# Substitutions in a minibinder against a HEPN domain protein

The target is a HEPN domain-containing protein from Katanobacteria.

Target sequence: MQEETKLWLKQAEENFKAAKTMFDGHRYSFTCFMCQQTLEVIFKATIIEFTKSRHPRIHDLGRLYEMTTLPSERIDRQFLEKTTQHFFLVRYPDMVRAKYDRELAEKTFLKTKEILKWIEKEIIERSSK

Starting binder: SPNYTAEELIERIMAVLRRIARRPTDADVDELEELVEQLAGKLAEDAVKGSLSSATKIEAKVVLGWARDAIAAYRRRKAQ

Folding the sequences together gives this model.
């Protein structure tokens, strides 16, 4: 495993811990924002490790996922589209109040956790072969 | 100057950031700088007193990062 990949993995874990803290603190829009940040970083780590290529400087999770070379059907693309939106929408309180509740934050957080654990396992398994 | 809580400062900074995203002005950026100093002061006070929740500290740090980036970007464009 490359040293740069290790740094990105650590950053993804830190972002995920922040999402948990936001959720426990009832900051549901920030929970979803930190979930987007977690997935962005883990996809970038995967691009670096699996393709030896530089990642683009974008927030679009669907495009990042395509670049990872991971199985394309493992993650629901609609979930990635919706989660990408959290990067952009968190700053608009009318949108935040209307769209961000506990149920959305919890679903987003749990799905993010599942994806994070799966990709960390994939990176570790491939780097040990 | 009003004595805002960290939570109130976060909300005010986000409101200014939305204005800047539509149409930045010198006055908006000056206001943002003042709010950034105040929120940074709340974080410094918290480092001594431990008065802020973990969630508020994380929000404050994220919002400060956004605000500082917006200020730097505006000042670069104005310097050209």
């Amino acid at each position: 495993m490359q040293e740069e990949t290790k740094l990105w993995l650590k950053q993804a874990e830190e972002n995920f811990k922040a999402a948990k803290t936001m959720f426990d603190g009832h900051r549901y829009s920030f929970t979803c924002f930190m979930c987007q940040q977690t997935l962005e970083v883990i996809f970038k780590a995967t691009i670096i490790e699996f393709t030896k290529s530089r990642h683009p400087r974008i927030h679009d999770l669907g495009r990042l996922y395509e670049m990872t070379t991971l199985p394309s059907e493992r993650i629901d693309r609609q979930f990635l589209e919706k989660t990408t939106q959290h990067f952009f929408l968190v700053r608009y309180p009318d949108m935040v109040r209307a769209k961000y509740d506990r149920e959305l934050a919890e679903k987003t957080f749990l799905k993010t956790k599942e994806i994070l654990k799966w990709i960390e396992k994939e990176i570790i398994e491939r780097s040990s072969k | 100057s009003p004595n805002y809580t960290a939570e109130e400062l976060i909300e005010r900074i986000m409101a200014v950031l939305r204005r800047i995203a539509r149409r930045p002005t010198d006055a908006d950026v000056d206001e943002l700088e003042e709010l950034v100093e105040q929120l940074a002061g709340k974080l410094a006070e918290d480092a001594v007193k431990g008065s802020l929740s973990s969630a508020t500290k994380i929000e404050a740090k994220v919002v400060l990062g956004w605000a500082r980036d917006a200020i730097a970007a505006y000042r670069r464009r104005k310097a050209q």

All structures and changes in binding described here were predicted, not measured.

## Step 1: Arg18 to Val

With Arg18 changed to Val, the binder's predicted hold on the target was far weaker. Arg18, in the binder's first helix, had rested against target Tyr92 and Pro93, whereas the variant could not be placed reliably. Valine branches close to the backbone and may have suited this helical site poorly. The starting design remained the current lead.

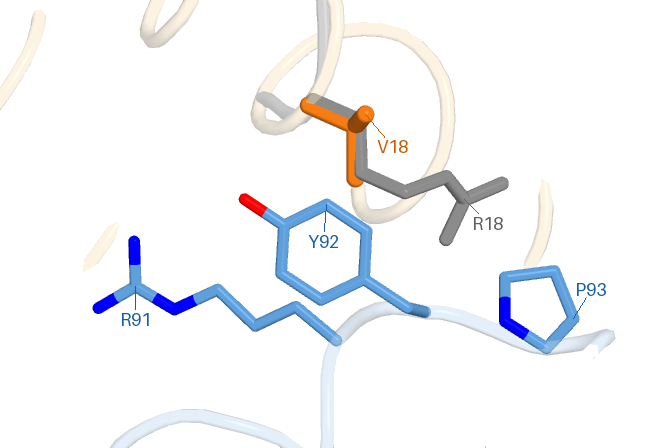
Arg18 to Val overlaid on the earlier pose, with the old side chain in gray, the new in orange, and target Arg91, Tyr92 and Pro93 in blue. These views use one predicted model apiece and draw its polar contacts as dashes; the text counts only contacts that most of the models share.

## Step 2: Thr56 to Ile

Once the binder acquired Thr56 to Ile, the complex was predicted to be much less stable. Thr56, in the third helix, had formed a hydrogen bond to target Arg27, and the variant had no dependable binding position. Isoleucine both removes the hydroxyl and adds nonpolar bulk, and this step could not separate the two effects.

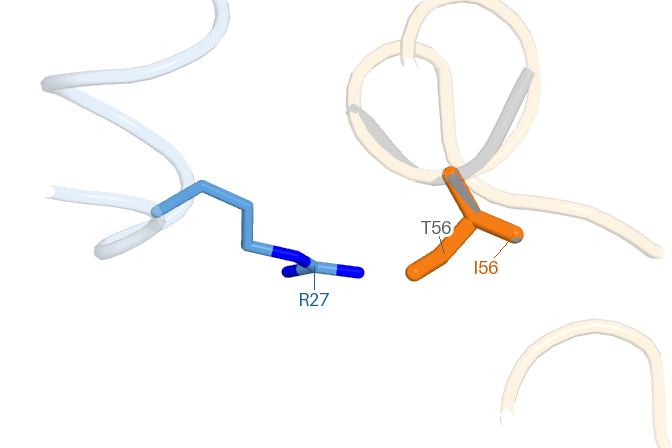
Thr56 to Ile overlaid on the earlier pose, beside target Arg27.

## Step 3: Val62 to Ile

Applied to the current lead, Val62 to Ile favored predicted binding. In the third helix, valine had packed against target Phe30 and Phe33. Isoleucine kept both contacts and also reached target Met34, so its extra carbon probably filled this hydrophobic patch more completely. The variant became the current lead.

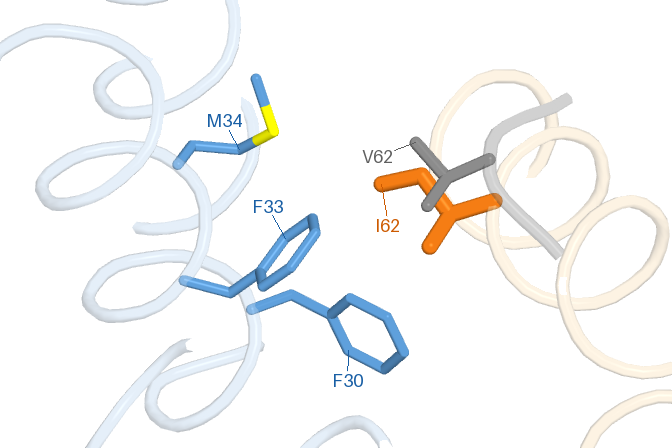
Val62 to Ile with target Phe30, Phe33 and Met34.

## Step 4: Leu17 to Asn and Ala55 to Asp

In the variant with Leu17 to Asn and Ala55 to Asp, the computed hold was about the same. The binder, however, sat differently. Leu17 in the first helix had lacked a steady partner, while Asn17 touched target Met95. Position 55 in the third helix left target Arg27 to pack against the target's Ile58, His59 and Phe88, with hydrogen bonds to the backbone of its His59 and Asp60. These new contacts brought no net gain, and neither substitution was kept.

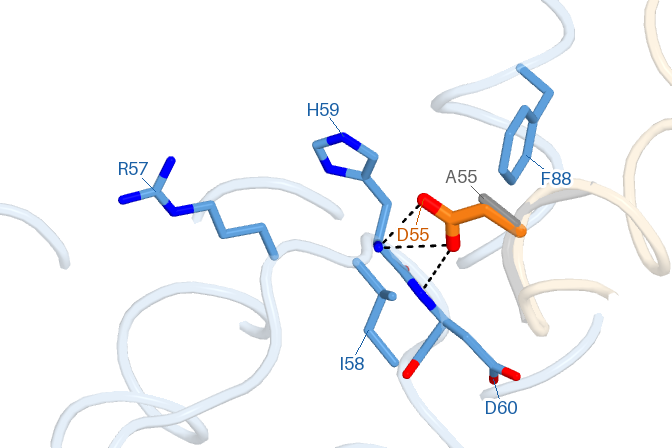
Ala55 to Asp, with the old binder overlaid on the new pose, near target Arg57, Ile58, His59, Asp60 and Phe88.

## Step 5: Met14 to Glu

With Met14 changed to Glu, the modelled complex was less stable. This first-helix methionine had only grazed target Val90, and glutamate only grazed target Phe30. Elsewhere, binder Ala55 and Thr56 both lost contact with target Arg27. A charge near a hydrophobic surface may have unsettled the wider interface, and Met14 stayed.

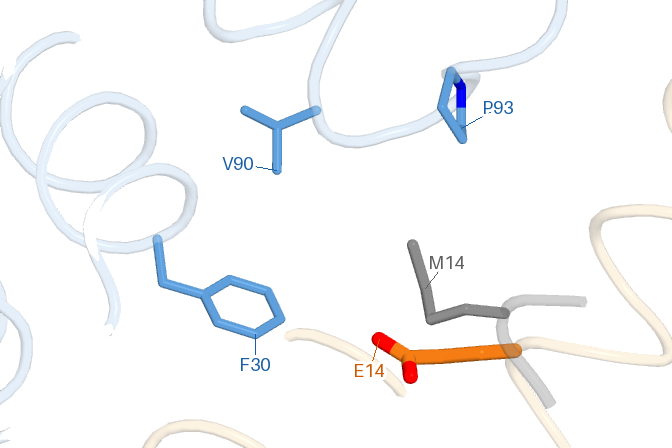
Met14 to Glu with target Phe30, Val90 and Pro93.

## Step 6: Ala55 to Val

On the current lead, Ala55 to Val was roughly neutral for predicted binding. Valine kept alanine's contact with target Arg27 and added target Met22, which binder Glu59 also picked up. Meanwhile, binder Thr56 lost its hydrogen bond to target Arg27. The gains and the loss may have cancelled, and the current lead was unchanged.

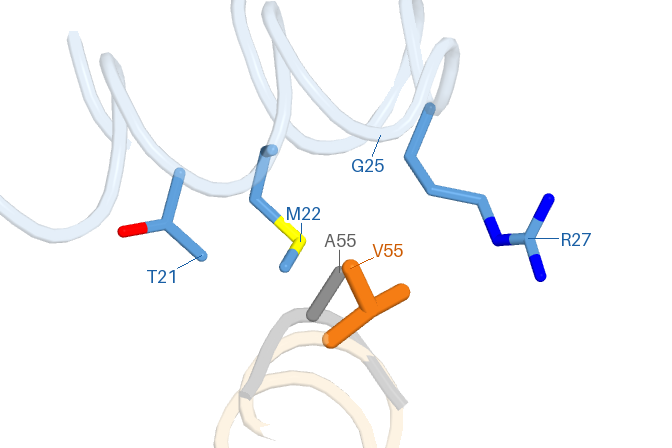
Ala55 to Val with target Thr21, Met22, Gly25 and Arg27.

## Step 7: Arg18 to Trp and Glu59 to Trp

In the variant carrying Arg18 to Trp and Glu59 to Trp, the predicted hold was far weaker. Binder Arg18 had touched target Pro93, while Glu59, in the third helix, had formed a salt bridge with target Arg27 and lain against target Phe30. No trustworthy arrangement emerged for the variant. Losing the charge pair or adding two bulky rings could explain this, but neither substitution could be blamed alone.

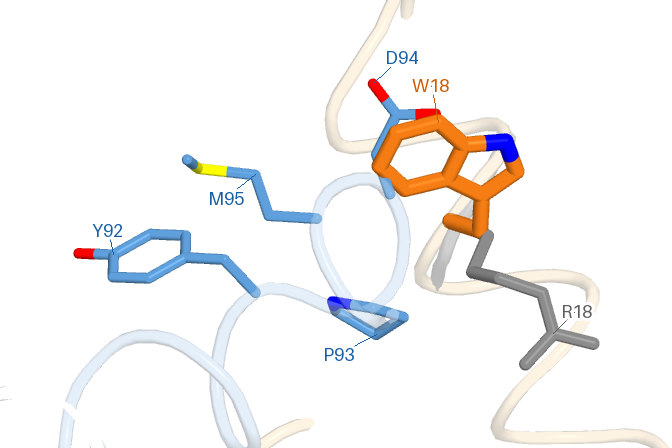
Arg18 to Trp overlaid on the earlier pose, near target Tyr92, Pro93, Asp94 and Met95.

## Step 8: Ile58 to Glu

When the binder took on Ile58 to Glu, the computed complex became far less stable. This third-helix isoleucine had nestled against target Ala18, Thr21 and Met22, and with glutamate the binder's placement was uncertain. Burying a carboxylate against a largely nonpolar patch strips away its water without supplying an opposite charge, which probably accounted for the loss.

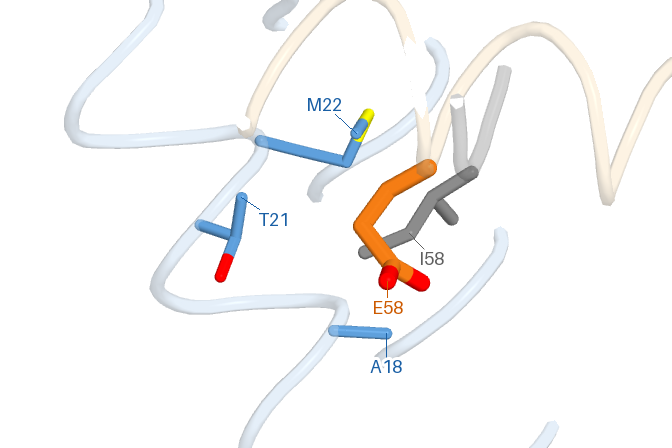
Ile58 to Glu with target Ala18, Thr21 and Met22.

## Step 9: Glu59 to Tyr and Trp66 to Ser

Together, Glu59 to Tyr and Trp66 to Ser strongly disfavored predicted binding. Trp66, in the binder's third helix, had spanned target Phe30, Phe33, Val90 and Arg91, a surface that serine is too small to cover. Tyrosine, in turn, lacks the charge that had paired binder Glu59 with target Arg27. The variant found no convincing position, and either loss could have been responsible.

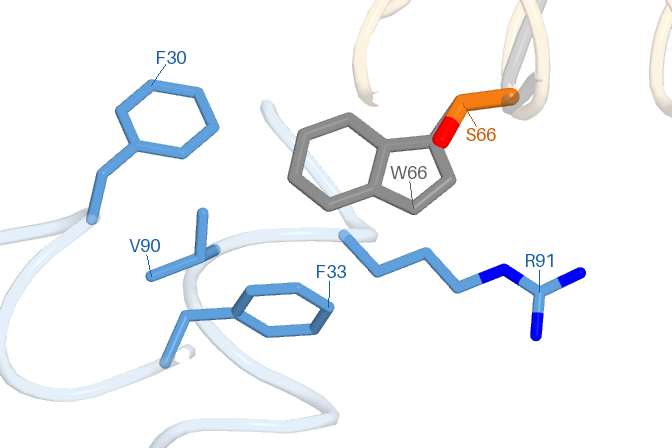
Trp66 to Ser overlaid on the earlier pose, with target Phe30, Phe33, Val90 and Arg91.

## Step 10: Val48 to Arg and Ala55 to Val

With Val48 to Arg and Ala55 to Val, the binder's modelled hold was stronger. Val55 again touched target Met22 and Arg27, and binder Thr56 again lost its hydrogen bond. Since Val55 alone had been neutral in step 6, the gain appeared to need Arg48, by itself or in combination. The contacts did not explain why, as this second-helix position had no steady target partner before or after. Both substitutions entered the current lead.

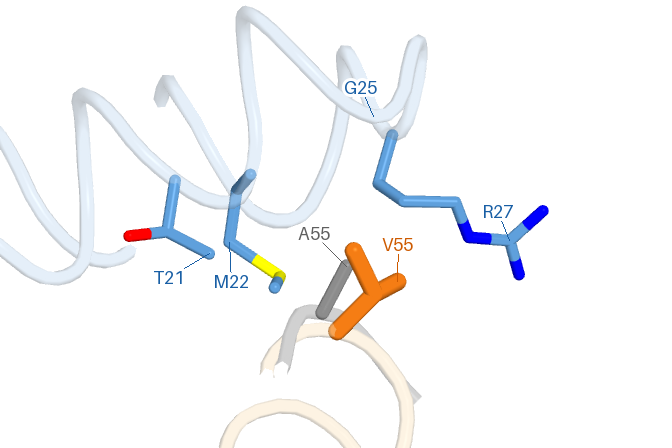
Ala55 to Val beside target Thr21, Met22, Gly25 and Arg27.

## Step 11: Glu59 to Trp and Ile62 to Phe

After the binder acquired Glu59 to Trp and Ile62 to Phe, the complex was expected to be far less stable. Its geometry could no longer be assigned with confidence. Tryptophan could not supply the salt bridge to target Arg27, and phenylalanine may have been too large for the space isoleucine had filled among target Phe30, Phe33 and Met34. Their separate effects remained unknown.

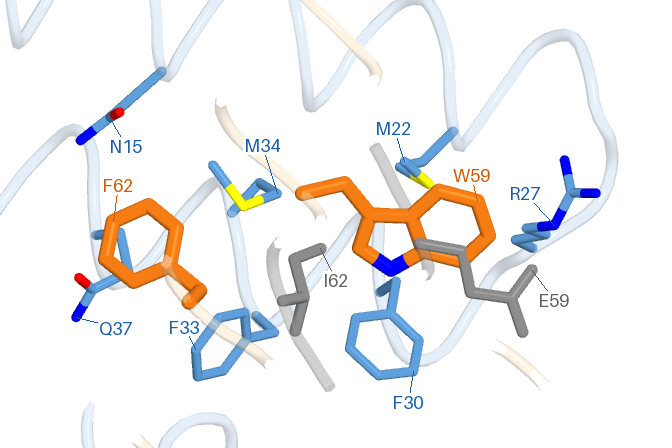
Ile62 to Phe and Glu59 to Trp among target residues including Met22, Arg27, Phe30, Phe33 and Met34.

## Step 12: Glu59 to Asp

Applied to the current lead, Glu59 to Asp sharply disfavored computed binding. Aspartate kept the negative charge, yet the binder had no well-defined placement. Being one carbon shorter, it probably could not both reach target Arg27 and lie against target Phe30 as glutamate had. This single substitution suggested that charge alone was not enough here.

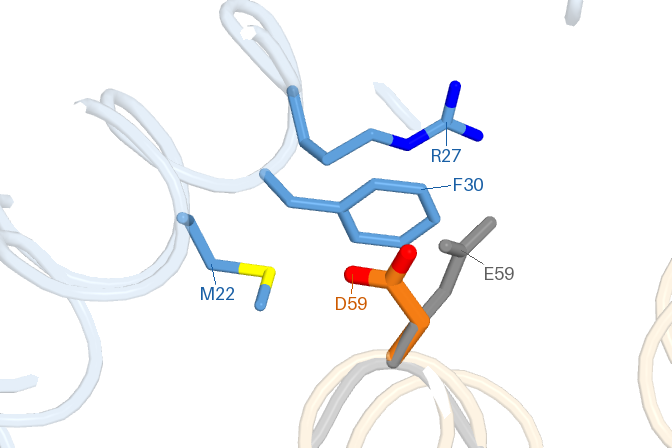
Glu59 to Asp overlaid on the earlier pose, with target Met22, Arg27 and Phe30.

## Step 13: Arg18 to Ser

In the Arg18 to Ser variant, the predicted hold was stronger. Arginine had packed against target Pro93, whereas serine merely brushed target Arg91, Tyr92 and Pro93, so tighter packing did not explain the gain. A small polar residue may have fitted beside this stretch more easily than long, charged arginine or branched, nonpolar valine, although valine had been tried on an earlier design. Ser18 was carried forward.

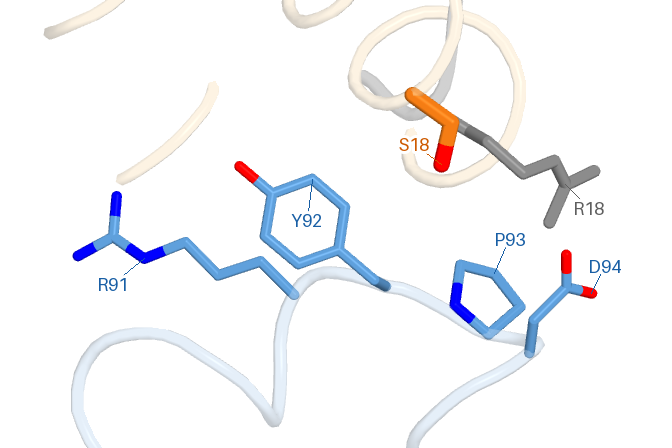
Arg18 to Ser with target Arg91, Tyr92, Pro93 and Asp94.

## Step 14: Ala21 to Leu

With Ala21 changed to Leu, the modelled complex was more stable. In the first helix, alanine had touched only target Tyr92, and leucine reached target Arg91 too. Binder Met14 also gained contact with target Arg91, as did binder Arg22 with target Tyr92. The larger nonpolar side chain seemed to seat this helix more fully against the target, and the variant became the current lead.

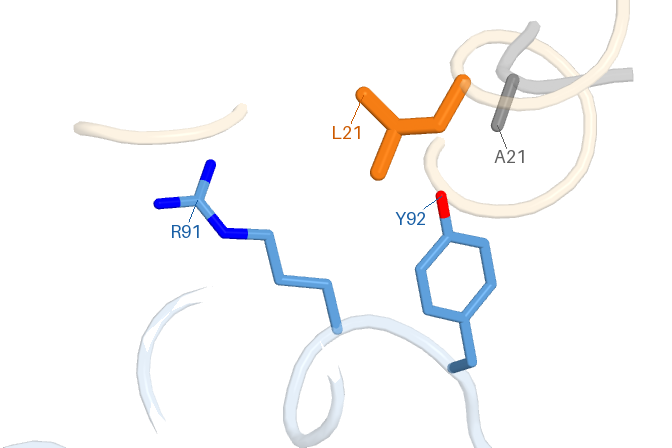
Ala21 to Leu with target Arg91 and Tyr92.

## Step 15: Ser54 to Lys

Introduced into the current lead, Ser54 to Lys left predicted binding about where it was. Serine, early in the third helix, had skimmed target Thr21, and lysine made fuller contact with it. That packing may have been too modest to repay the cost of restraining a flexible side chain. Ser54 was retained.

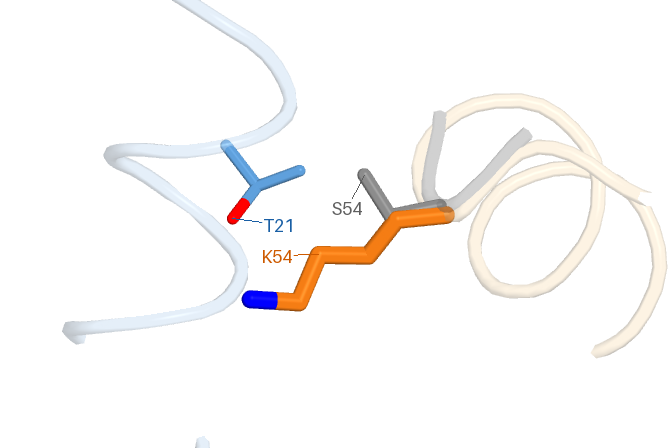
Ser54 to Lys beside target Thr21.

## Step 16: Ala67 to Gly

In the Ala67 to Gly variant, the computed hold was weaker. Neither residue had a steady target contact. Binder Glu59 gained packing against target Arg27, but binder Met14 and Arg22 lost their respective contacts with target Arg91 and Tyr92. Glycine tends to destabilize helices, so it may have loosened the third helix and indirectly shifted the first. Ala67 stayed.

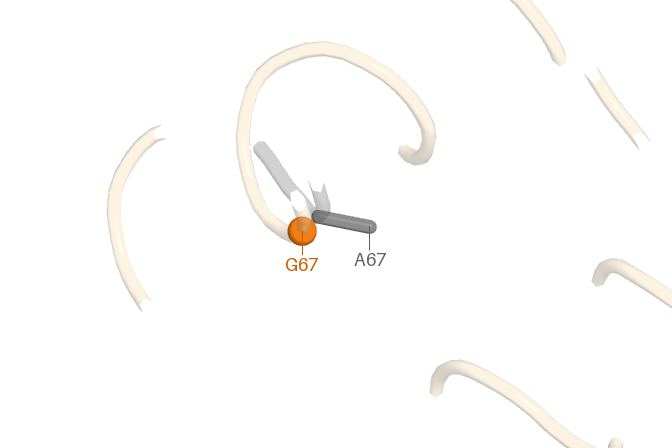
Ala67 to Gly, with no target residue near enough to be drawn.

## Step 17: Ser54 to Lys and Thr56 to Ile

Given Ser54 to Lys and Thr56 to Ile, the complex was predicted to be less stable. Lys54 again rested on target Thr21, while Ile56 made only glancing contact with target Arg27. Lys54 alone had been neutral, which pointed to Ile56. Because Thr56 no longer had a steady target contact to lose, isoleucine's bulk or nonpolar character was a likelier common cause here and in step 2 than a missing bond to the target. Neither substitution was kept.

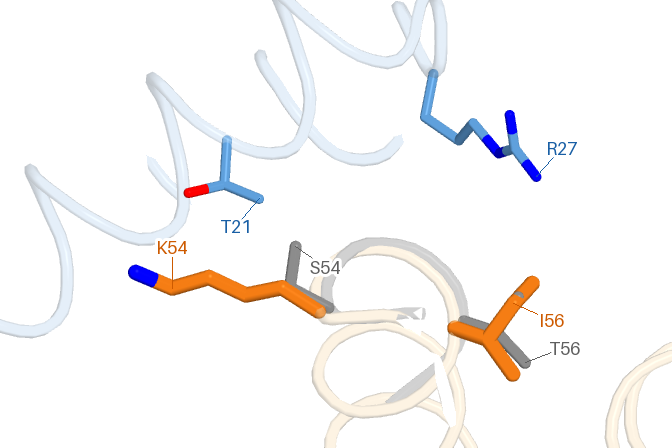
Ser54 to Lys and Thr56 to Ile with target Thr21 and Arg27.

## Step 18: Met14 to Gln and Ile62 to Val

Applied together, Met14 to Gln and Ile62 to Val disfavored predicted binding. Binder position 14 exchanged target Arg91 for Pro93, and Val62 kept target Phe30 and Phe33 but lost Met34. Binder Leu21 also parted from target Arg91, and binder Arg22 from target Tyr92. The result agreed with step 3, though Gln14 could have shared the responsibility. The current lead stood.

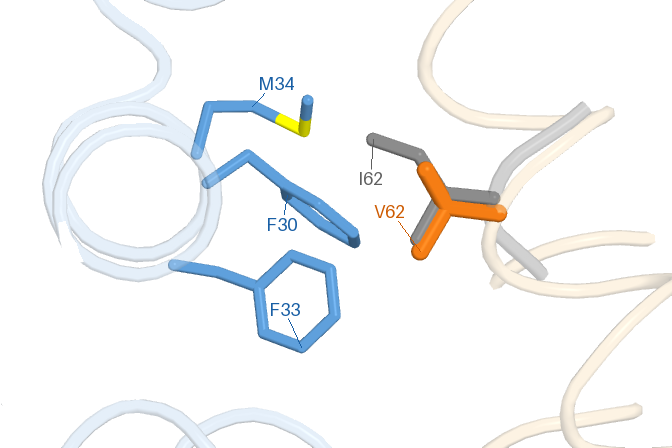
Ile62 to Val with target Phe30, Phe33 and Met34.

## The final design and what the target wants

The best design came from step 14 and carried Arg18 to Ser, Ala21 to Leu, Val48 to Arg, Ala55 to Val and Val62 to Ile. It was predicted to bind far better than the start, with a confidently modelled interface.

Final binder: SPNYTAEELIERIMAVLSRILRRPTDADVDELEELVEQLAGKLAEDARKGSLSSVTKIEAKIVLGWARDAIAAYRRRKAQ

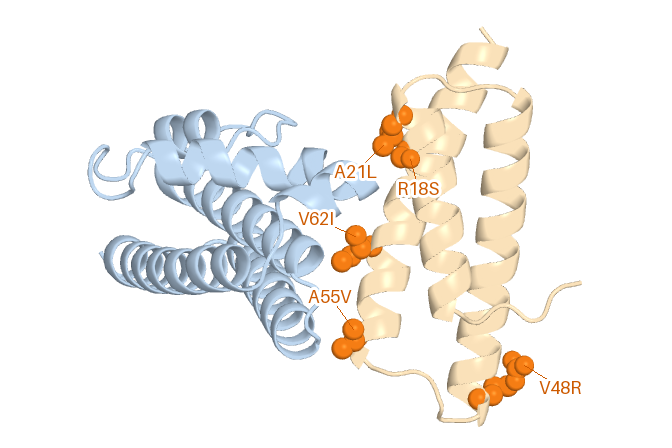
The whole final complex, with the target in pale blue, the binder in pale orange, and side chains that differ from the start as orange spheres.

The predictions favored a hydrophobic face on the binder's third helix. Val55 and Ile58 covered the area around target Met22, while Ile62, Val63 and Trp66 gathered around target Phe30. Ile62 extended to target Phe33 and Met34, and Trp66's broad ring to target Phe33, Val90 and Arg91. Amid these, binder Glu59 appeared to need both its charge and its length to pair with target Arg27.

On the first helix, the predictions favored small, polar Ser18 between nonpolar Met14 and Leu21, facing target Arg91 and Tyr92. In the final model, binder Arg22 also formed a salt bridge with target Asp94. Away from the interface, Arg48 was favored alongside Val55 for reasons the contacts left open.

The predictions argued against giving the binder a negative charge at 14 or 58, valine at 18, isoleucine at 56, a shorter acid at 59 or glycine at 67. Every variant with an aromatic residue at 59 also fared far worse, though each carried a second substitution.